# Substitutions in a nanobody against a carboxymuconolactone decarboxylase-like protein

The target is a carboxymuconolactone decarboxylase-like domain-containing protein.

Target sequence: MSDIVKEFNDYRAKMNDKILADNNKIVKRIFNLDTNAFQAGALDKKTKELLGLVASTVLRCDDCVKYHLEASYNEGITKEEISEALGIATLVGGTIVIPHLRRAHEYWDAIEHHNSQG

Starting nanobody, numbered sequentially rather than by an antibody scheme: QVKLEESGGGSVQAGGSLRLSCAASGHTDSSYAMGWFRQVPGKEREGVARIASSSGATWYADSVRDRFTISQDNAKNTVYLQMNSLKLEDTAIYYCTLVGRISGPYGVFRRVWGQGTQVTVSS

Predicted structure:
């Protein structure tokens, strides 16, 4: 099976259950803060997901980038908009970001395939 | 548990119209995407149309663009697919789907499928 979007989400579901079952209060609070931060407010959800995408790319967290790419896709963000956001992150982070940019584009293509062919 | 109730399928002659409905229940996230895939037996499912609940942004497969329109009634958590100018190749089982984050921190994207509705276009 080559559906890397399904594989990543299955992995996250399994491992989120495991780390939350540990009952670590700091971990639980961080997860709750994440949920609250990404609710629509003065900035809409689309804008917040692009902010998360750019920040994650500069930090070179591939799993964070994958998450925000899928969240962005589900908010209706286009490939053109994603490409511009990733460009800003690459400028800010410098050439060290380029390997993560390649993986981001790969995952975006996988998201489009996952959602157009089931 | 999110559940999807589909309606509106049936038979129609080429050139005709049908409207599919899909209502979601048991859903607590205010942000999700809903839409339809279709499947001809023996072939893979293909995406047809999708709408993001929060932004209202839509997407359409090239094969249905300008003929199908997806819309939503967020008060009822219901989406509609208006299918106009139907062609023989539109014959398929149409599956409503919802993608949303599971409730809880740092959500995981989960896709839910409806039971499927047969659409048959005849000449």
């Amino acid at each position: 099976m080559s559906d890397i979007v399904k594989e990543f989400n299955d992995y996250r579901a399994k491992m989120n259950d495991k780390i939350l079952a540990d009952n670590n209060k700091i971990v639980k609070r961080i997860f709750n803060l994440d949920t609250n931060a990404f609710q629509a407010g003065a900035l809409d959800k689309k804008t917040k997901e692009l902010l998360g995408l750019v920040a994650s790319t500069v930090l070179r967290c591939d799993d964070c980038v994958k998450y925000h790419l899928e969240a962005s896709y589900n908010e209706g963000i286009t490939k053109e908009e994603i490409s511009e956001a990733l460009g800003i992150a690459t400028l800010v982070g410098g050439t060290i970001v380029i390997p993560h940019l390649r993986r981001a584009h790969e995952y975006w293509d996988a998201i489009e395939h996952h959602n157009s062919q089931g | 548990q999110v559940k999807l109730e589909e309606s509106g399928g049936g038979s129609v002659q080429a050139g005709g119209s049908l409207r599919l409905s899909c209502a979601a229940s048991g859903h607590t996230d205010s942000s999700y995407a809903m839409g339809w895939f279709r499947q001809v037996p023996g072939k893979e499912r293909e995406g047809v149309a999708r709408i993001a609940s929060s932004s209202g942004a839509t997407w359409y497969a090239d094969s249905v663009r300008d003929r199908f329109t997806i819309s939503q009634d967020n008060a009822k958590n219901t989406v509609y697919l208006q299918m106009n100018s139907l062609k023989l190749e539109d014959t398929a089982i149409y599956y409503c789907t919802l993608v949303g984050r599971i409730s809880g921190p740092y959500g995981v994207f989960r896709r839910v499928w409806g039971q499927g509705t047969q659409v048959t276009v005849s000449s």

All structures and effects on binding described here come from computational prediction, not laboratory measurement.

## Mutant 1: I102L and G107R

Problem: In the model, do I to L at binder position 102 and G to R at position 107 tighten or loosen the complex?

Solution: They tighten the modelled complex, and this mutant replaces the start as the reference. Both sites lie in CDR3, where residue 102 makes no lasting contact in either form. G107 made a backbone hydrogen bond to target R12, whereas R107 only brushes target R12, D34, T35 and Y67. Elsewhere, binder S30 gains a hydrogen bond to target K45. A positive charge near D34 may help, but such light contacts leave the cause uncertain.

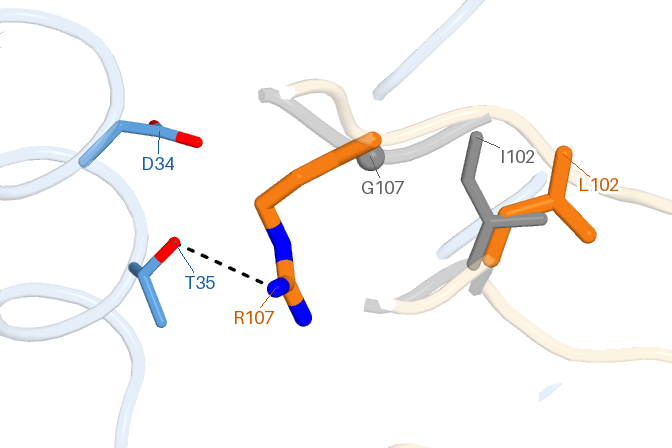
G107R and I102L near target D34 and T35, with old side chains gray, new ones orange and target residues blue. Throughout, dashed lines are the polar contacts of just the one model drawn; the description keeps to bonds found in a majority of the models.

## Mutant 2: V99T and V108M

Problem: Do V to T at position 99 and V to M at position 108 leave binding intact?

Solution: No, they severely impair predicted binding, and the reference stands. In CDR3, V99 scarcely reached the target, while V108 rested against target N9, R12 and A13. Methionine may be too long for that helical surface, but the mutant cannot be placed reliably, so there are no new contacts to check.

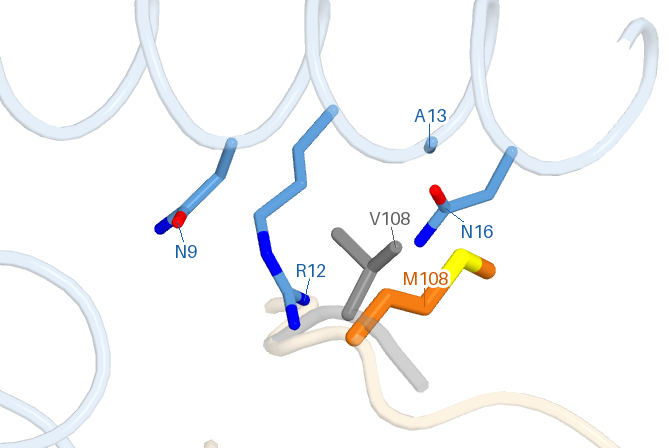
V108M beside target N9, R12, A13 and N16.

## Mutant 3: F109Y and R111F

Problem: With F to Y at position 109 and R to F at position 111, is affinity enhanced over the reference?

Solution: No, predicted affinity is greatly diminished, and neither substitution is kept. In CDR3, F109 lay against target Y67, E70, A71 and N74, and R111 hydrogen-bonded to target N115. Tyrosine adds a hydroxyl to a packed ring, and phenylalanine cannot donate arginine's hydrogen bonds. Either could matter, as no convincing complex emerges.

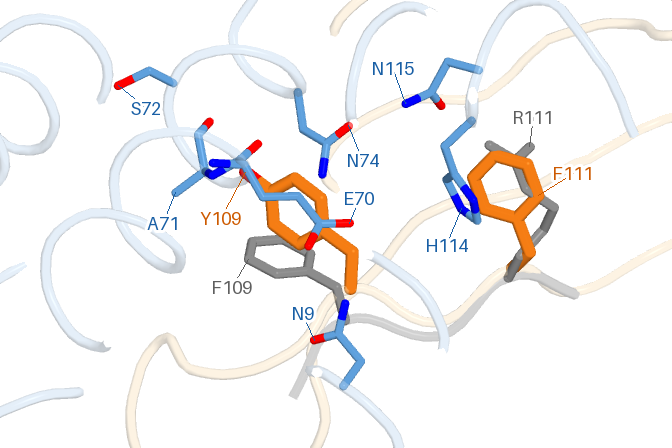
F109Y and R111F overlaid on the reference pose, near target E70, A71, N74 and N115.

## Mutant 4: S30D and R110V

Problem: Are S to D at position 30 and R to V at position 110 likely to harm binding?

Solution: Yes, they are predicted to be very harmful, and both are dropped. S30 in CDR1 hydrogen-bonded to target K45, and R110 in CDR3 formed a salt bridge with target D10. Valine cannot supply that charge, a plausible cost, although the mutant's position on the target is too uncertain to tell.

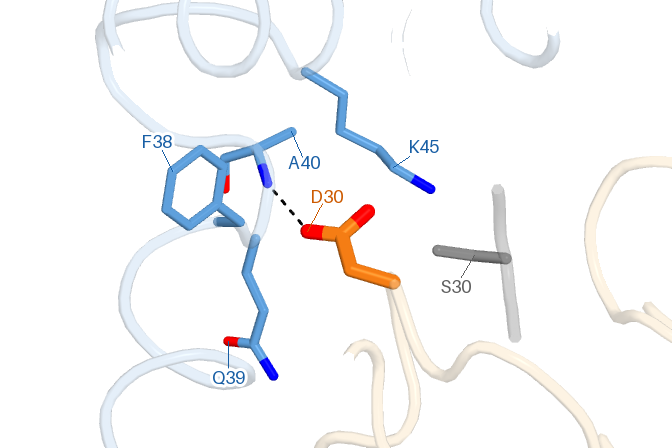
S30D near target F38, Q39, A40 and K45.

## Mutant 5: S31D and F109L

Problem: Do S to D at position 31 and F to L at position 109 tighten or loosen the modelled complex?

Solution: They loosen it greatly in the model, so the reference stays. S31 in CDR1 hydrogen-bonded to target E75, which might repel an aspartate. Leucine removes the ring that covered the target helix around Y67 and A71. With no dependable bound structure, both explanations remain inferences.

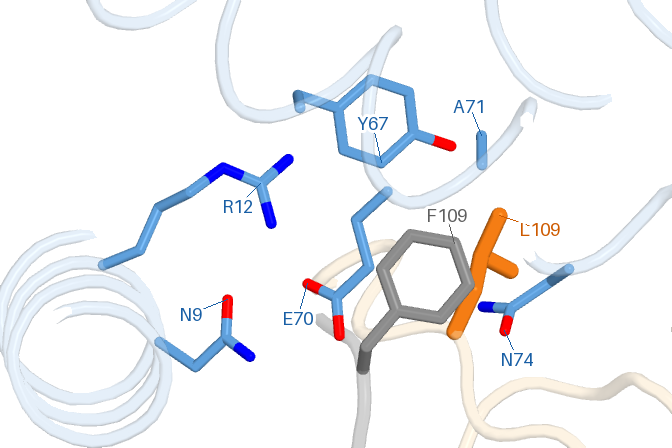
F109L beside target Y67, E70, A71 and N74.

## Mutant 6: S54T and R107E

Problem: Is binding left intact by S to T at position 54 and R to E at position 107?

Solution: No, predicted binding is badly impaired, and the pair is discarded. S54 in CDR2 only grazed target K45 and E75, and threonine is a modest change. Reversing the charge at 107 near target D34 seems the likelier culprit, but the model settles on no clear arrangement.

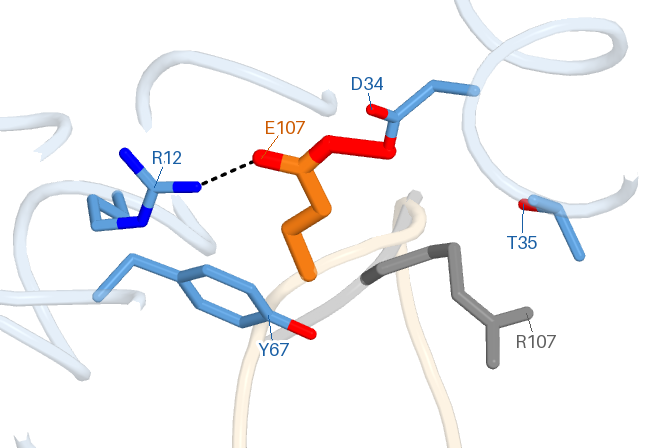
R107E near target R12, D34, T35 and Y67.

## Mutant 7: S54H and F109Y

Problem: Does the mutant with S to H at position 54 and F to Y at position 109 show enhanced affinity?

Solution: No, computed affinity is diminished, and the reference holds. H54 now leans on target K45. Y109 keeps the ring's packing partners but loses the backbone hydrogen bond to target N9. Binder F37 and R101 also stop packing against target G118 and Y67, respectively. These losses may outweigh the histidine's new contact.

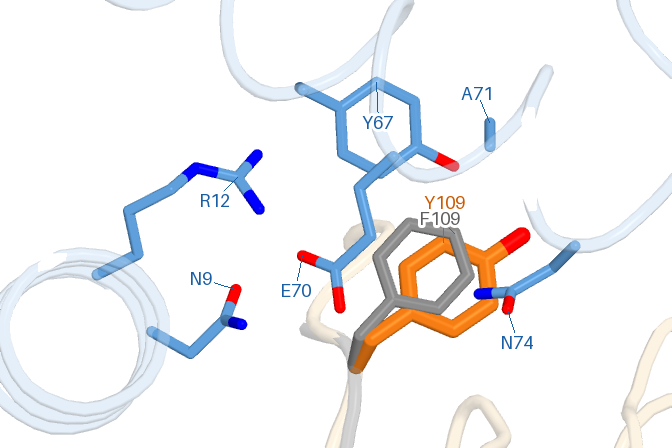
F109Y with target N9, Y67, E70, A71 and N74.

## Mutant 8: Y32Q and V99H

Problem: Are Y to Q at position 32 and V to H at position 99 likely to be harmful?

Solution: No, they are predicted to be neutral, and the reference is retained. Y32 in CDR1 hardly met target N74, whereas Q32 hydrogen-bonds to target N74, E75 and the A71 backbone. H99 stays peripheral, and binder R111 gains contact with target H114. However, binder S30, S31 and F109 lose hydrogen bonds, so gains and losses may cancel.

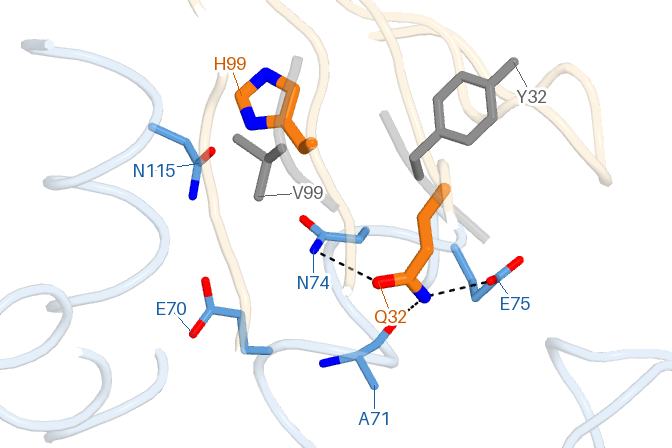
Y32Q and V99H near target A71, N74, E75 and N115.

## Mutant 9: S31A and F109W

Problem: Do S to A at position 31 and F to W at position 109 tighten or loosen the complex?

Solution: The modelled complex is much looser, and neither is adopted. Alanine lacks the hydroxyl to bond with target E75. W109 still covers target Y67, E70 and A71 but loses its hold on N9 and N74. Binder Y32 and P105 gain packing, yet the links from binder S30 to target K45 and from binder R110 to target D10 disappear. The larger ring may shift the loop.

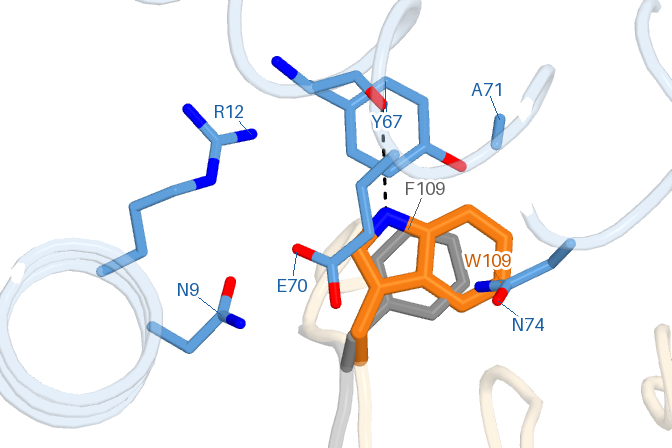
F109W beside target N9, Y67, E70, A71 and N74.

## Mutant 10: S30E and Y106N

Problem: Do S to E at position 30 and Y to N at position 106 leave binding intact?

Solution: Yes, and predicted binding improves, making this the new reference. Y106 in CDR3 lay against target N16, L20 and F31. N106 instead nestles against target A13 and N16, hydrogen-bonding to N16, D17 and the A13 backbone. E30 gives up serine's bond to target K45 and merely skims Q39. The amide's fit to polar neighbours may explain the gain, though neither substitution is tested alone.

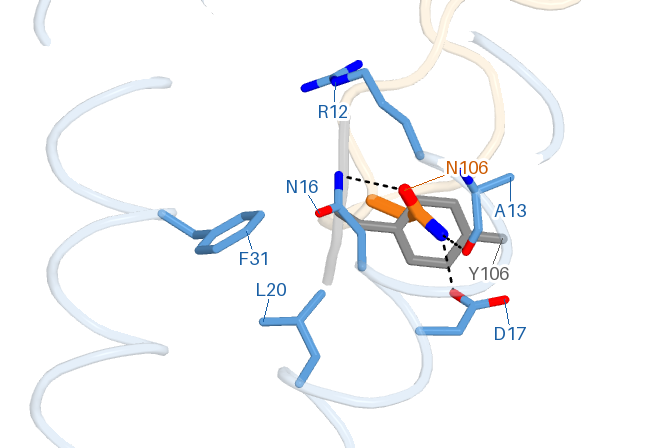
Y106N among target A13, N16, D17, L20 and F31.

## Mutant 11: R101A and P105R

Problem: Do R to A at position 101 and P to R at position 105 enhance affinity over the reference?

Solution: No, predicted affinity is diminished, and both are set aside. In CDR3, alanine removes R101's salt bridge to target E49 and hydrogen bond to target Y67. P105 rested on target L20, while R105 barely reaches target A13. New packing by binder N106 and R107 apparently cannot compensate.

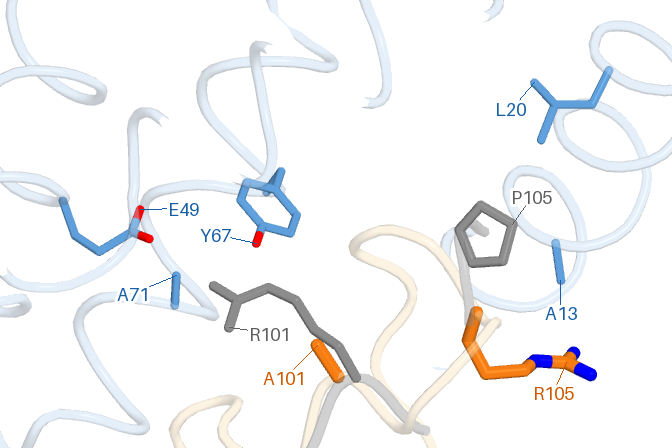
R101A and P105R with target A13, L20, E49 and Y67.

## Mutant 12: P105S and N106Y

Problem: Are P to S at position 105 and N to Y at position 106 likely to harm binding?

Solution: No, they are predicted to be highly beneficial, and this mutant becomes the reference. S105 trades proline's contact with target L20 for a hydrogen bond to target N16. The restored Y106 gives up asparagine's network, bonds to N16 through its backbone and lies against target F31 and D34. Binder R107 leaves target T35 and settles on Y67. Removing proline's rigid ring may let the loop seat better.

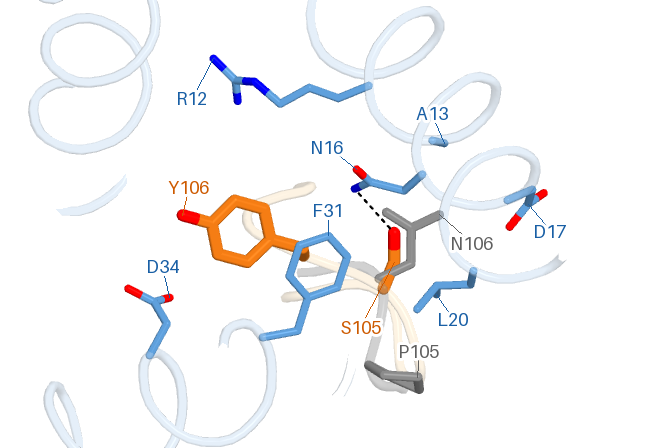
P105S and N106Y near target N16, L20, F31 and D34.

## Mutant 13: S55Y and R107W

Problem: Do S to Y at position 55 and R to W at position 107 tighten or loosen the complex?

Solution: They loosen the computed complex sharply, and the reference stays. Y55 in CDR2 keeps serine's bond to the target E75 backbone and adds others to G76 and I77. W107 packs broadly but lacks the salt bridge to target D34 and hydrogen bond to H68 that R107 makes in this reference. Binder R101 also loses target E49, and S105 loses target N16. Extra contact seems a poor exchange for paired charges.

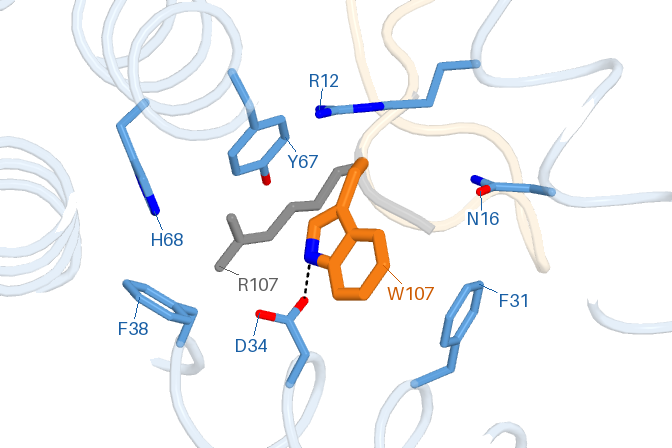
R107W among target R12, F31, D34, Y67 and H68.

## Mutant 14: R101A and Y106W

Problem: Does binding stay intact with R to A at position 101 and Y to W at position 106?

Solution: No, modelled binding is severely impaired, and neither is carried forward. A101 again forfeits the bonds to target E49 and Y67. W106 keeps target F31 but exchanges D34 for L20, and binder S105 loses its bond to target N16. The missing arginine is a recurring suspect, though tryptophan's bulk may contribute.

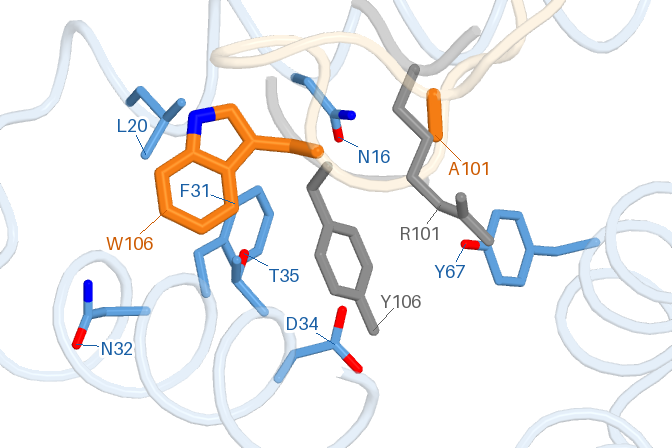
Y106W and R101A with target N16, L20, F31, D34 and Y67.

## Mutant 15: V99K and S103T

Problem: Does the mutant with V to K at position 99 and S to T at position 103 show enhanced affinity?

Solution: No, expected affinity is diminished, and the reference is unchanged. Where valine made only glancing contact, K99 forms a salt bridge with target E70 and a hydrogen bond to target H114. Residue 103 in CDR3 has no stable partner either way. Binder R110 loses its salt bridge to target D10, which may cost more than the lysine earns.

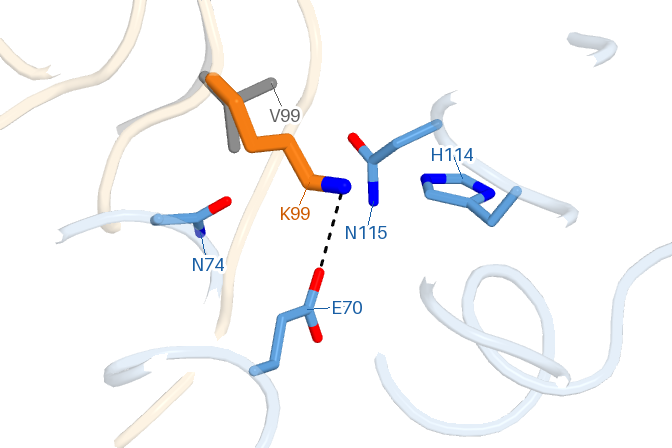
V99K near target E70, N74, H114 and N115.

## Mutant 16: R101D and V108H

Problem: Are R to D at position 101 and V to H at position 108 likely to be harmful?

Solution: Yes, the predicted harm is large, and both are rejected. D101 cannot pair with target E49 and only brushes target Y67. H108 keeps target A13 but loses N9 and R12, while binder S105 and Y106 lose their bonds to target N16. Charge reversal and a bulkier side chain may together unseat CDR3.

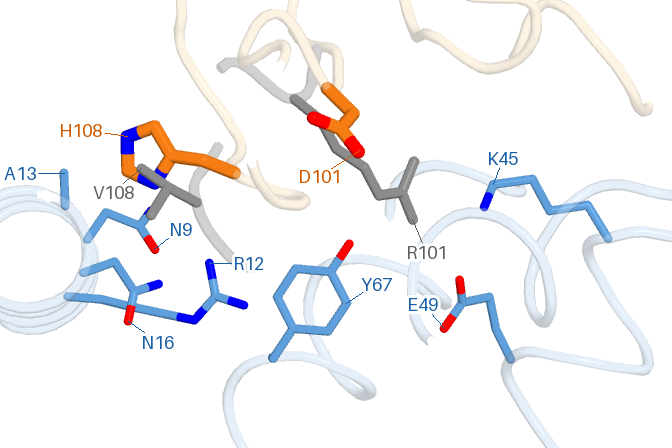
R101D and V108H with target N9, R12, A13, E49 and Y67.

## The resulting design and what the target wants

Mutant 12 is the best design overall, with a confidently modelled interface and far better predicted binding than the start. It carries S to E at position 30, I to L at position 102, P to S at position 105 and G to R at position 107.

Final sequence: QVKLEESGGGSVQAGGSLRLSCAASGHTDESYAMGWFRQVPGKEREGVARIASSSGATWYADSVRDRFTISQDNAKNTVYLQMNSLKLEDTAIYYCTLVGRLSGSYRVFRRVWGQGTQVTVSS

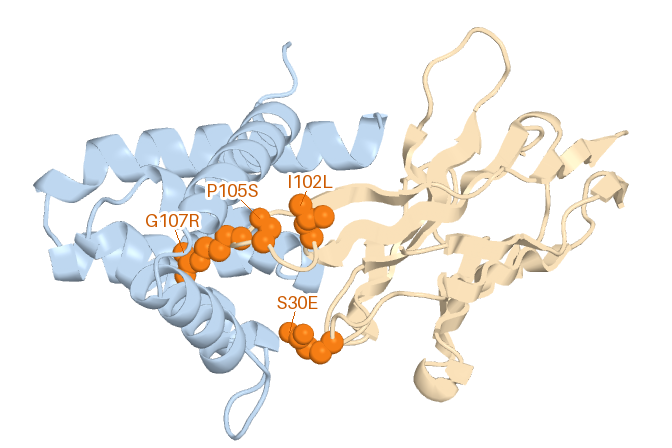
The whole final complex, with the target pale blue, the binder pale orange and side chains that differ from the start as orange spheres.

Because substitutions come in pairs, preferences at single positions are inferences. The predictions favor a CDR3 whose arginines meet the target's acidic residues: binder R101 with E49, R107 with D34 and R110 with D10. They also favor a small polar S105 at target N16, an aromatic Y106 beside it on target F31, a compact V108 against target N9, R12 and A13, and a plain phenyl ring at 109 over target Y67, E70 and A71.

Around this core, binder S31 and S55 hydrogen-bond to target E75, and binder E30 pairs with target K45 in the final model. Binder R50 holds target Y73, while binder R111 and framework residues F37, G47 and W113 meet the target's end, from N115 to G118.

The predictions argue against removing or reversing the arginine charges, enlarging V108 or replacing F109. Above all, they favor preserving the CDR3 salt bridges and the bonds to target N16 over adding contacts at their expense.